Designing a nanobody against a phage tail collar domain

Target, the Phage Tail Collar Domain from the Terrabacteria group: MDPLLGDLELFPYGFAPAHWMECAGQILGISQNQALYSLIGTTFGGNGTTTFMLPNIPEDKCPYGMRYYICIQGMYPSRN

Starting nanobody, numbered sequentially along its chain: QVQLQESGGGLVQAGGSLRLSCAASGTTISNNLTGWYRQAPGKEREFVATINVFGILSYADSVKGRFTISRDNAKNTVYLQMNSLKPEDTAVYYCAVLDVYSGGTFYWGQGTQVTVSS

Predicted structure:
């Protein structure tokens, strides 16, 4: 099943799979990530003009030594 | 052929209120991130408020609690209610749509001047 852009998943791998990023509060450029920005906006930070941020979910908030990852390249979710 | 038409700007005393409107055509505001940006003289255009495709609202820290963004999907129109206005809010206010279905392009209105006198 193909992931949706902006999906959150727990992975046990210790590395980010292709098309995913760890939820570590990274700053992303809006111009390079327009579709993701249209979904999450500045919910997790950023200036809303040139930058936005990914969620920051540290290891101690994650079960079983896993980490949260967000899909940065995937199918755009539809509202119906 | 996306067109955004702003209205409602003007001159207002500090502490006053204004309501901006933006009527859109050639795009559907409920399917796209839409919102308001502003540009004061000598400054870069800055984010004010947005509604994402899910209806989730985001505000710049400088306007939280004073400004409210809303939309009327039937009229394809987005609004900005501006209360407790300060001289620092003086700027040209732009309506914006990030239309991901047209290649991820920001579309901008012509802008409407808001001037807040002390």
């Amino acid at each position: 099943m193909d992931p949706l852009l902006g999906d959150l998943e727990l992975f046990p791998y210790g590395f980010a799979p292709a098309h995913w990023m760890e939820c570590a509060g990274q700053i992303l450029g809006i111009s390079q990530n327009q579709a993701l920005y249209s979904l999450i906006g500045t919910t997790f930070g950023g200036n809303g003009t040139t930058t936005f941020m990914l969620p920051n979910i540290p290891e101690d908030k994650c079960p079983y030594g896993m980490r949260y990852y967000i899909c940065i390249q995937g199918m755009y979710p539809s509202r119906n | 052929q996306v067109q955004l038409q702003e209205s409602g700007g003007g001159l207002v005393q500090a502490g006053g209120s204004l309501r901006l409107s933006c009527a859109a055509s050639g795009t559907t505001i409920s399917n796209n991130l839409t919102g308001w940006y502003r540009q004061a003289p000598g400054k870069e255009r800055e984010f004010v408020a947005t509604i994402n495709v899910f209806g989730i609202l985001s505000y710049a820290d400088s306007v939280k609690g004073r400004f409210t963004i809303s939309r009327d999907n039937a009229k394809n129109t987005v609004y900005l209610q501006m209360n407790s206005l300060k001289p620092e809010d003086t700027a040209v206010y732009y309506c914006a749509v990030l239309d991901v279905y047209s290649g991820g392009t920001f579309y901008w209105g012509q802008g409407t001047q808001v001037t807040v006198s002390s």

Every structure and binding effect described here is a computed prediction, not a measurement.

1. How would you characterise the effect of the binder mutations L33T (CDR1), V53W (CDR2) and G104H (CDR3)? The starting design has no reliable pose, so the old residues have no known contacts. Result: Unfavourable; predicted binding suffers. The pose remains uncertain, and no single mutation can be blamed. The start stays the running best.

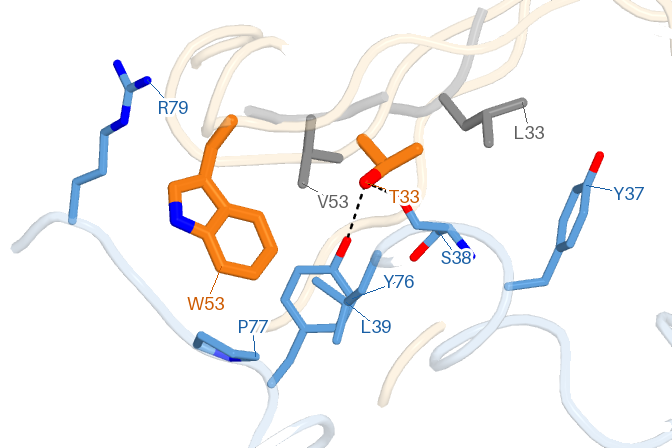
V53W and L33T near target Y37, S38, L39 and Y76, with old side chains gray, new ones orange and target residues blue. In every panel, a dashed line is a polar contact in that particular model; some don't hold up in repeat predictions, and the text doesn't count them.

2. Do F54Y in CDR2, with S102L and G104K in CDR3, tighten or loosen the modelled complex? All enlarge residues whose partners are unknown. Result: They loosen it in the model. Again no trustworthy pose emerges to explain why, and all are dropped.

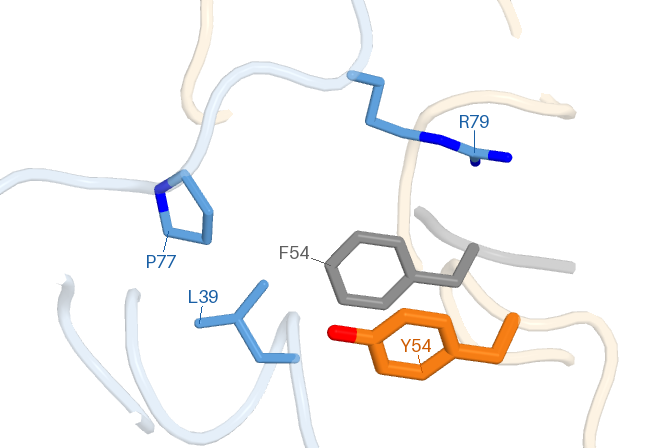
F54Y with target L39, P77 and R79.

3. After L98A, which trims a CDR3 leucine with no established contacts, is the binder predicted to bind more or less avidly? Result: Less avidly, the prediction suggests. Losing hydrophobic surface could be the cost, but the placement is too uncertain to tell. L98 stays.

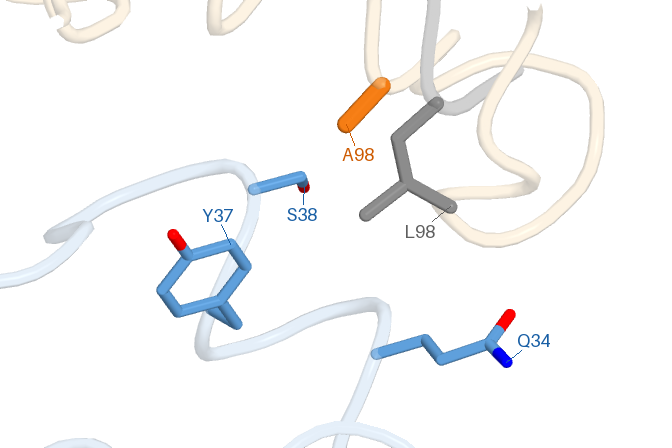
L98A with target Q34, Y37 and S38.

4. Should F54Y alone go into affinity maturation? It adds a hydroxyl to a CDR2 ring whose surroundings are unresolved. Result: No; it is predicted to undermine binding. The binder still finds no definite position, but this time the loss belongs to tyrosine alone.

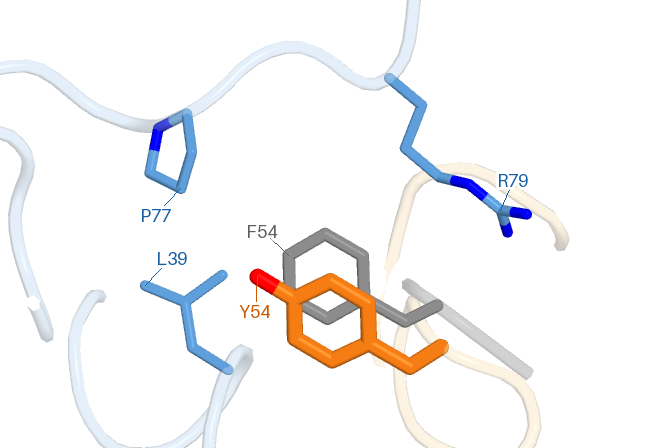
F54Y beside target L39, P77 and R79.

5. What is the effect of L33V, which puts a shorter, beta-branched side chain in place of a CDR1 leucine with no assigned partner? Result: Unfavourable; computed binding suffers. There are no dependable contacts to account for it, and L33 stays.

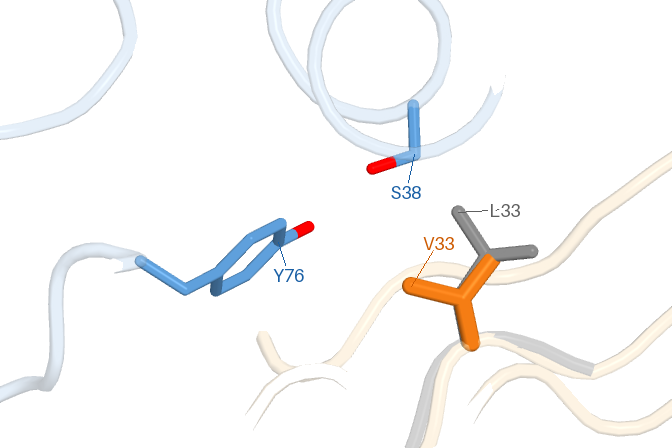
L33V with target S38 and Y76, the old binder laid onto the new pose.

6. Do N52F and F54I in CDR2, with G104T in CDR3, tighten or loosen the computed complex? None of the old residues can be placed against the target. Result: They loosen the modelled complex. The pose is still unsettled, their effects cannot be separated, and the start remains the running best.

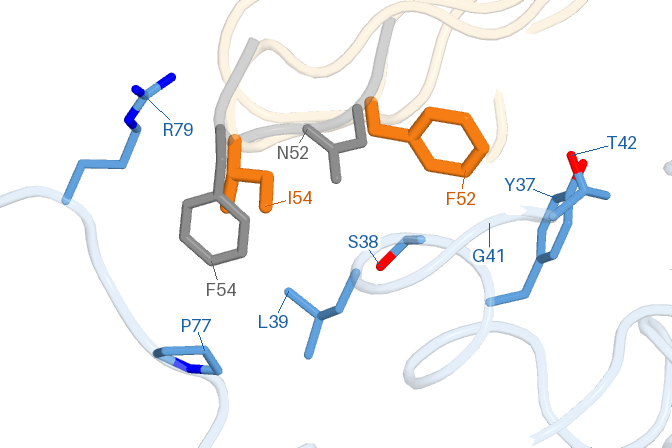
N52F and F54I with target Y37, S38, L39, G41, T42, P77 and R79.

7. After N52L, is the binder expected to bind more or less avidly? A polar CDR2 amide with no known partner becomes a hydrocarbon of similar size. Result: More avidly, by prediction. A credible pose appears, with L52 resting against target I40 and G41, where a helix gives way to a loop. Leucine probably suits this patch because it can be buried without stranding a polar group. This design becomes the running best.

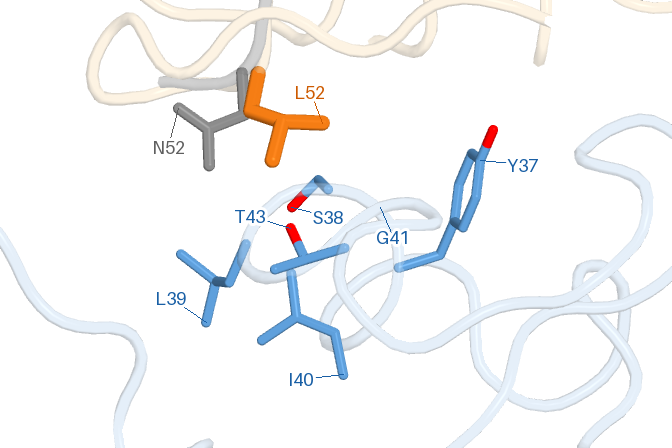
N52L with target Y37, S38, L39, I40, G41 and T43.

8. Should S58N go into affinity maturation? This CDR2 serine only grazes the target's loop residues T42 and T43. Result: Yes; it is predicted to boost binding greatly. N58 hydrogen-bonds to both threonines and to the backbone of T42, and also packs against T42. The longer amide, both donor and acceptor, apparently reaches polar groups that serine cannot. The running best now carries N52L and S58N.

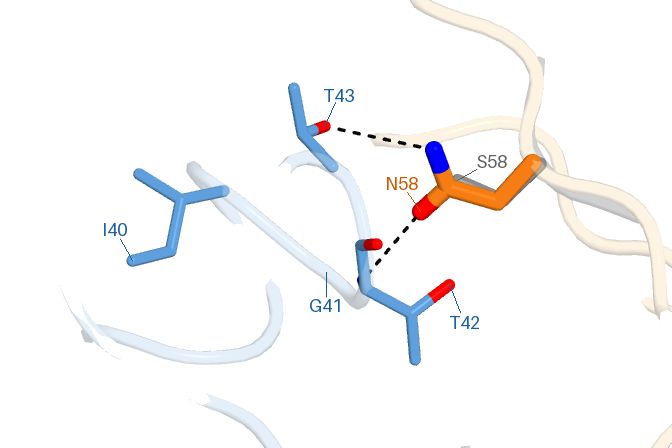
S58N with target I40, G41, T42 and T43.

9. How would you characterise L52Y, which puts a large aromatic ring where leucine meets target I40 and G41? Result: Strongly unfavourable; predicted binding suffers badly. The binder no longer has a reliable pose. A rigid ring with a polar tip may not fit so close to the target's backbone. L52 stays.

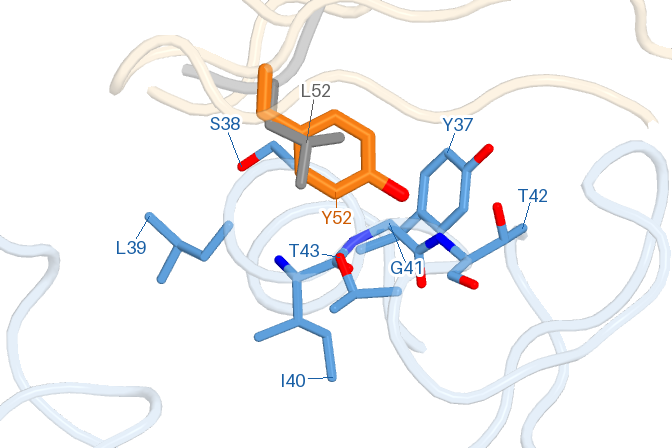
L52Y with target Y37 through T43, the variant laid onto the earlier design's pose.

10. Does L33Q tighten or loosen the predicted complex? The CDR1 leucine lies against Y37 and S38 on a target helix. Result: It loosens the modelled complex. Q33 touches the same residues, and binder F106 even gains packing on target Y37, so the contacts alone do not explain the loss. Since valine also fares poorly here, leucine's combination of reach and hydrophobicity may matter. It is kept.

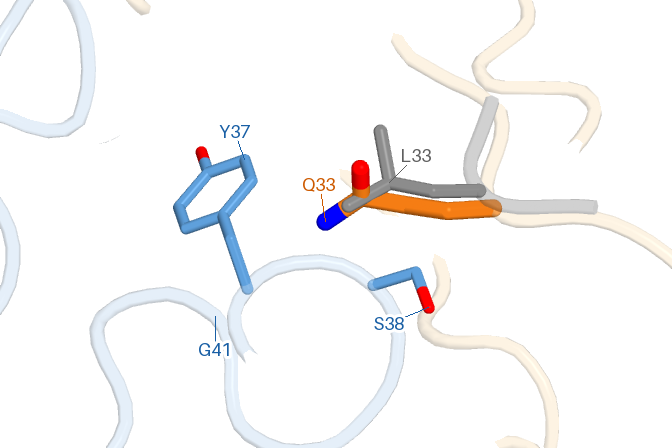
L33Q with target Y37, S38 and G41.

11. After G104A, is the binder predicted to bind more or less avidly? The backbone of this CDR3 glycine hydrogen-bonds to target Q34. Result: Apparently neither; predicted binding is about the same. Alanine trades that bond for packing on Q34. Elsewhere, binder V53 loses its backbone hydrogen bond to target R79, while a like-charge approach between binder R71 and target R79 disappears. These changes may cancel, and the running best keeps glycine.

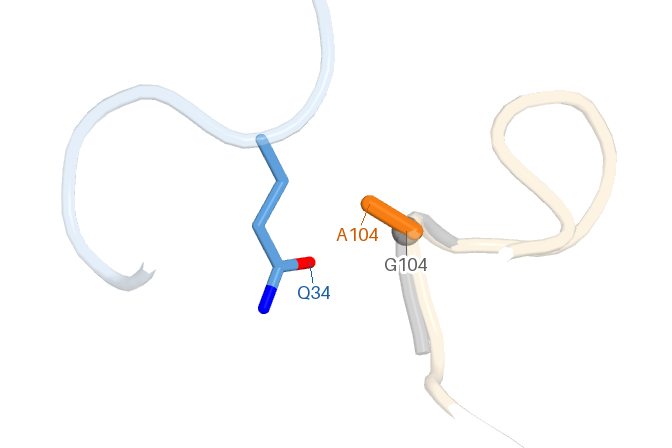
G104A with target Q34.

12. Should F54Y go into affinity maturation on the current background? Here the CDR2 phenylalanine nestles against target L39, P77 and R79. Result: No; it is expected to undermine binding. Y54 keeps touching L39 and R79 but exchanges packing on P77 for a hydrogen bond to its backbone. That bond may not repay the lost packing and the cost of stripping water from the hydroxyl. F54 stays.

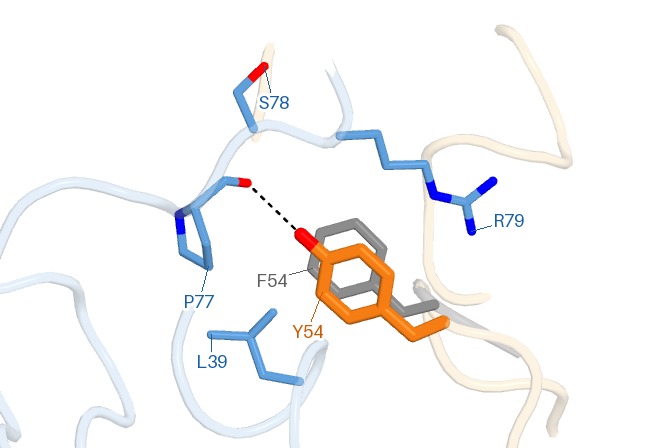
F54Y with target L39, P77, S78 and R79.

13. What is the effect of G104H, which adds an imidazole ring where glycine's backbone bonds to target Q34? Result: Neutral; computed binding is essentially unaltered. H104 retains the bond and packs on Q34 as well, while binder Y101 loses contact with target Y76. The position seems to have room for a side chain without profiting from one. The running best is unchanged.

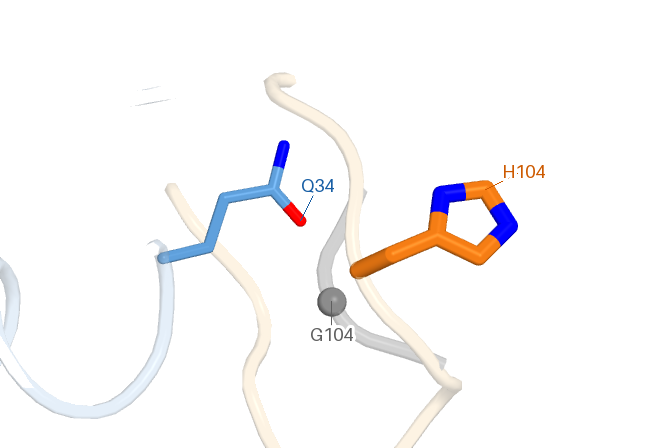
G104H with target Q34.

14. Do I29V in CDR1, with Y101K and F106W in CDR3, tighten or loosen the computed complex? I29 has no lasting target contact, Y101 leans on target Y76, and F106 merely brushes target I30, Q34 and Y37. Result: They tighten the modelled complex. W106 packs on target Y37 and hydrogen-bonds to Q34, while neither V29 nor K101 steadily touches the target. Binder V53 gains packing on target Y76 but loses its backbone bond to R79. Tryptophan's broad ring and NH donor offer a plausible explanation, though no design isolates it. All three mutations join the running best.

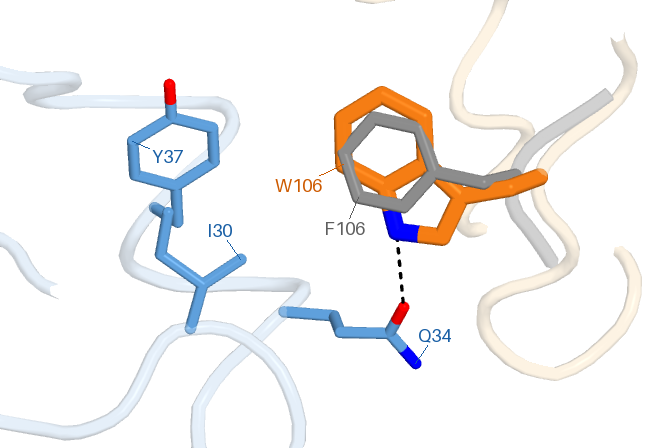
F106W with target I30, Q34 and Y37.

15. After V53Y in CDR2, with G104H and W106Q in CDR3, is the binder expected to bind more or less avidly? V53 packs on target S38 and Y76 and shares a backbone-to-backbone hydrogen bond with S38. G104 and W106 both bond to target Q34, and W106 also lies against target Y37. Result: Far less avidly, by prediction. Q106 has no stable contact. Y53 keeps its backbone bond and Y76 contact but packs on L39 instead of S38, and H104 gives up its bond to pack on target Q34, A35 and Y76. In the framework, binder F47 loses its backbone bond to target T49, which the binder's own Y37 now touches. G104H alone was neutral earlier, so suspicion falls on removing the indole or enlarging position 53, without proof for either. None is kept.

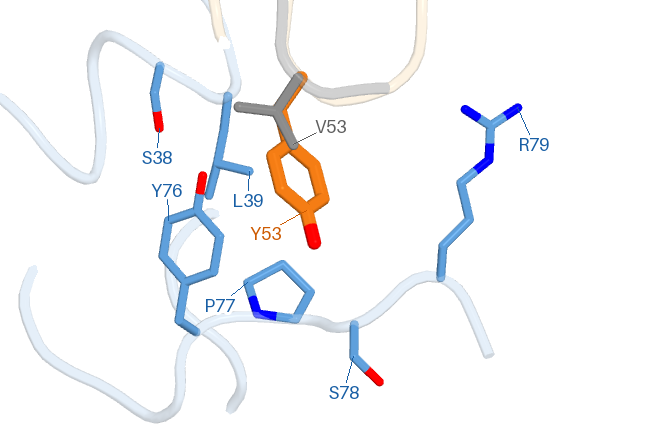
V53Y with target S38, L39, Y76, P77, S78 and R79.

16. Should L52N and F54Y in CDR2, with G103D in CDR3, go into affinity maturation? L52 covers target I40 and G41, F54 sits against L39, P77, S78 and R79, and G103 hardly reaches Q34. Result: No; together they are predicted to undermine binding. N52 swaps its packing for a hydrogen bond to the backbone of target L39. Y54 bonds to the backbone of P77 but leaves S78 and R79, and D103 still only skims Q34. Binder V53 regains its bond to R79 while losing its hold on S38 and Y76. The new bonds probably cannot replace the lost packing, consistent with earlier results at 52 and 54, though the blame cannot be divided. All are dropped.

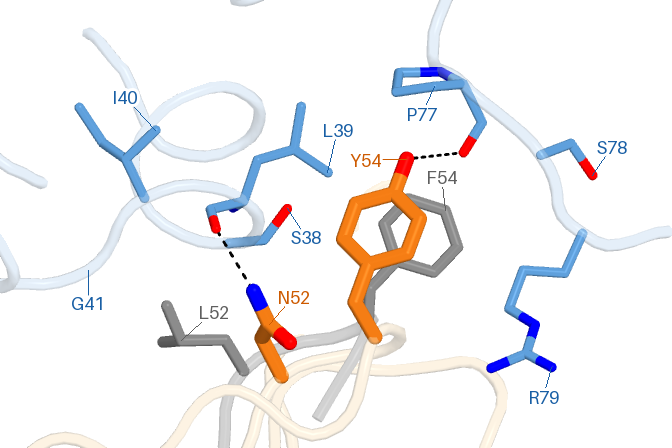
F54Y and L52N with target S38 through G41 and P77 through R79.

The best design overall is design 14, carrying I29V, N52L, S58N, Y101K and F106W. It has a confidently modelled interface and is predicted to bind far better than the start.

Its sequence: QVQLQESGGGLVQAGGSLRLSCAASGTTVSNNLTGWYRQAPGKEREFVATILVFGILNYADSVKGRFTISRDNAKNTVYLQMNSLKPEDTAVYYCAVLDVKSGGTWYWGQGTQVTVSS

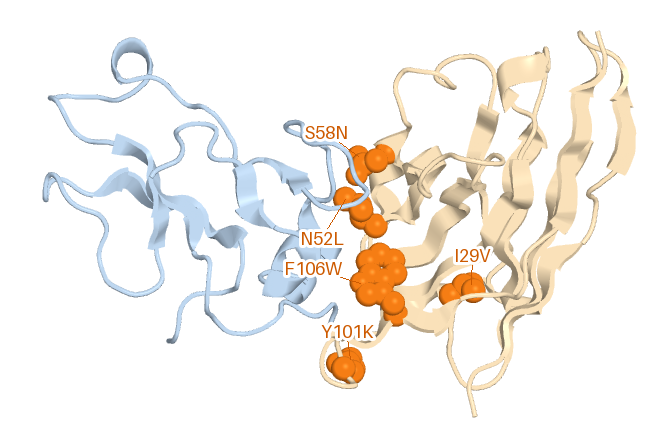
The whole final complex, with the target pale blue, the binder pale orange and side chains that differ from the start as orange spheres.

What does this target want from a binder? The predictions favour a CDR2 that combines hydrophobic packing with well-placed polar groups. That means leucine at 52 against target I40 and G41, phenylalanine at 54 against L39 and P77 through R79, and asparagine at 58 bonding to T42 and T43, the largest single gain. Between them, binder V53 pairs its backbone with target S38.

Along the target's Q34 to S38 helix, the predictions favour leucines at binder positions 33 and 98 and, less certainly, tryptophan at 106. Binder V100 on target Y76 and framework F47 on G48 and T49 complete the modelled interface, though neither is tested by mutation. Binder position 104 tolerates alanine or histidine without gain.

The predictions argue against tyrosine or asparagine at 52, tyrosine at 54, valine or glutamine at 33, and alanine at 98. Large aromatics at 53 and glutamine at 106 are suspect, but appear only in combinations. On this surface, a new hydrogen bond seems to pay when it adds to packing, and not when it replaces it.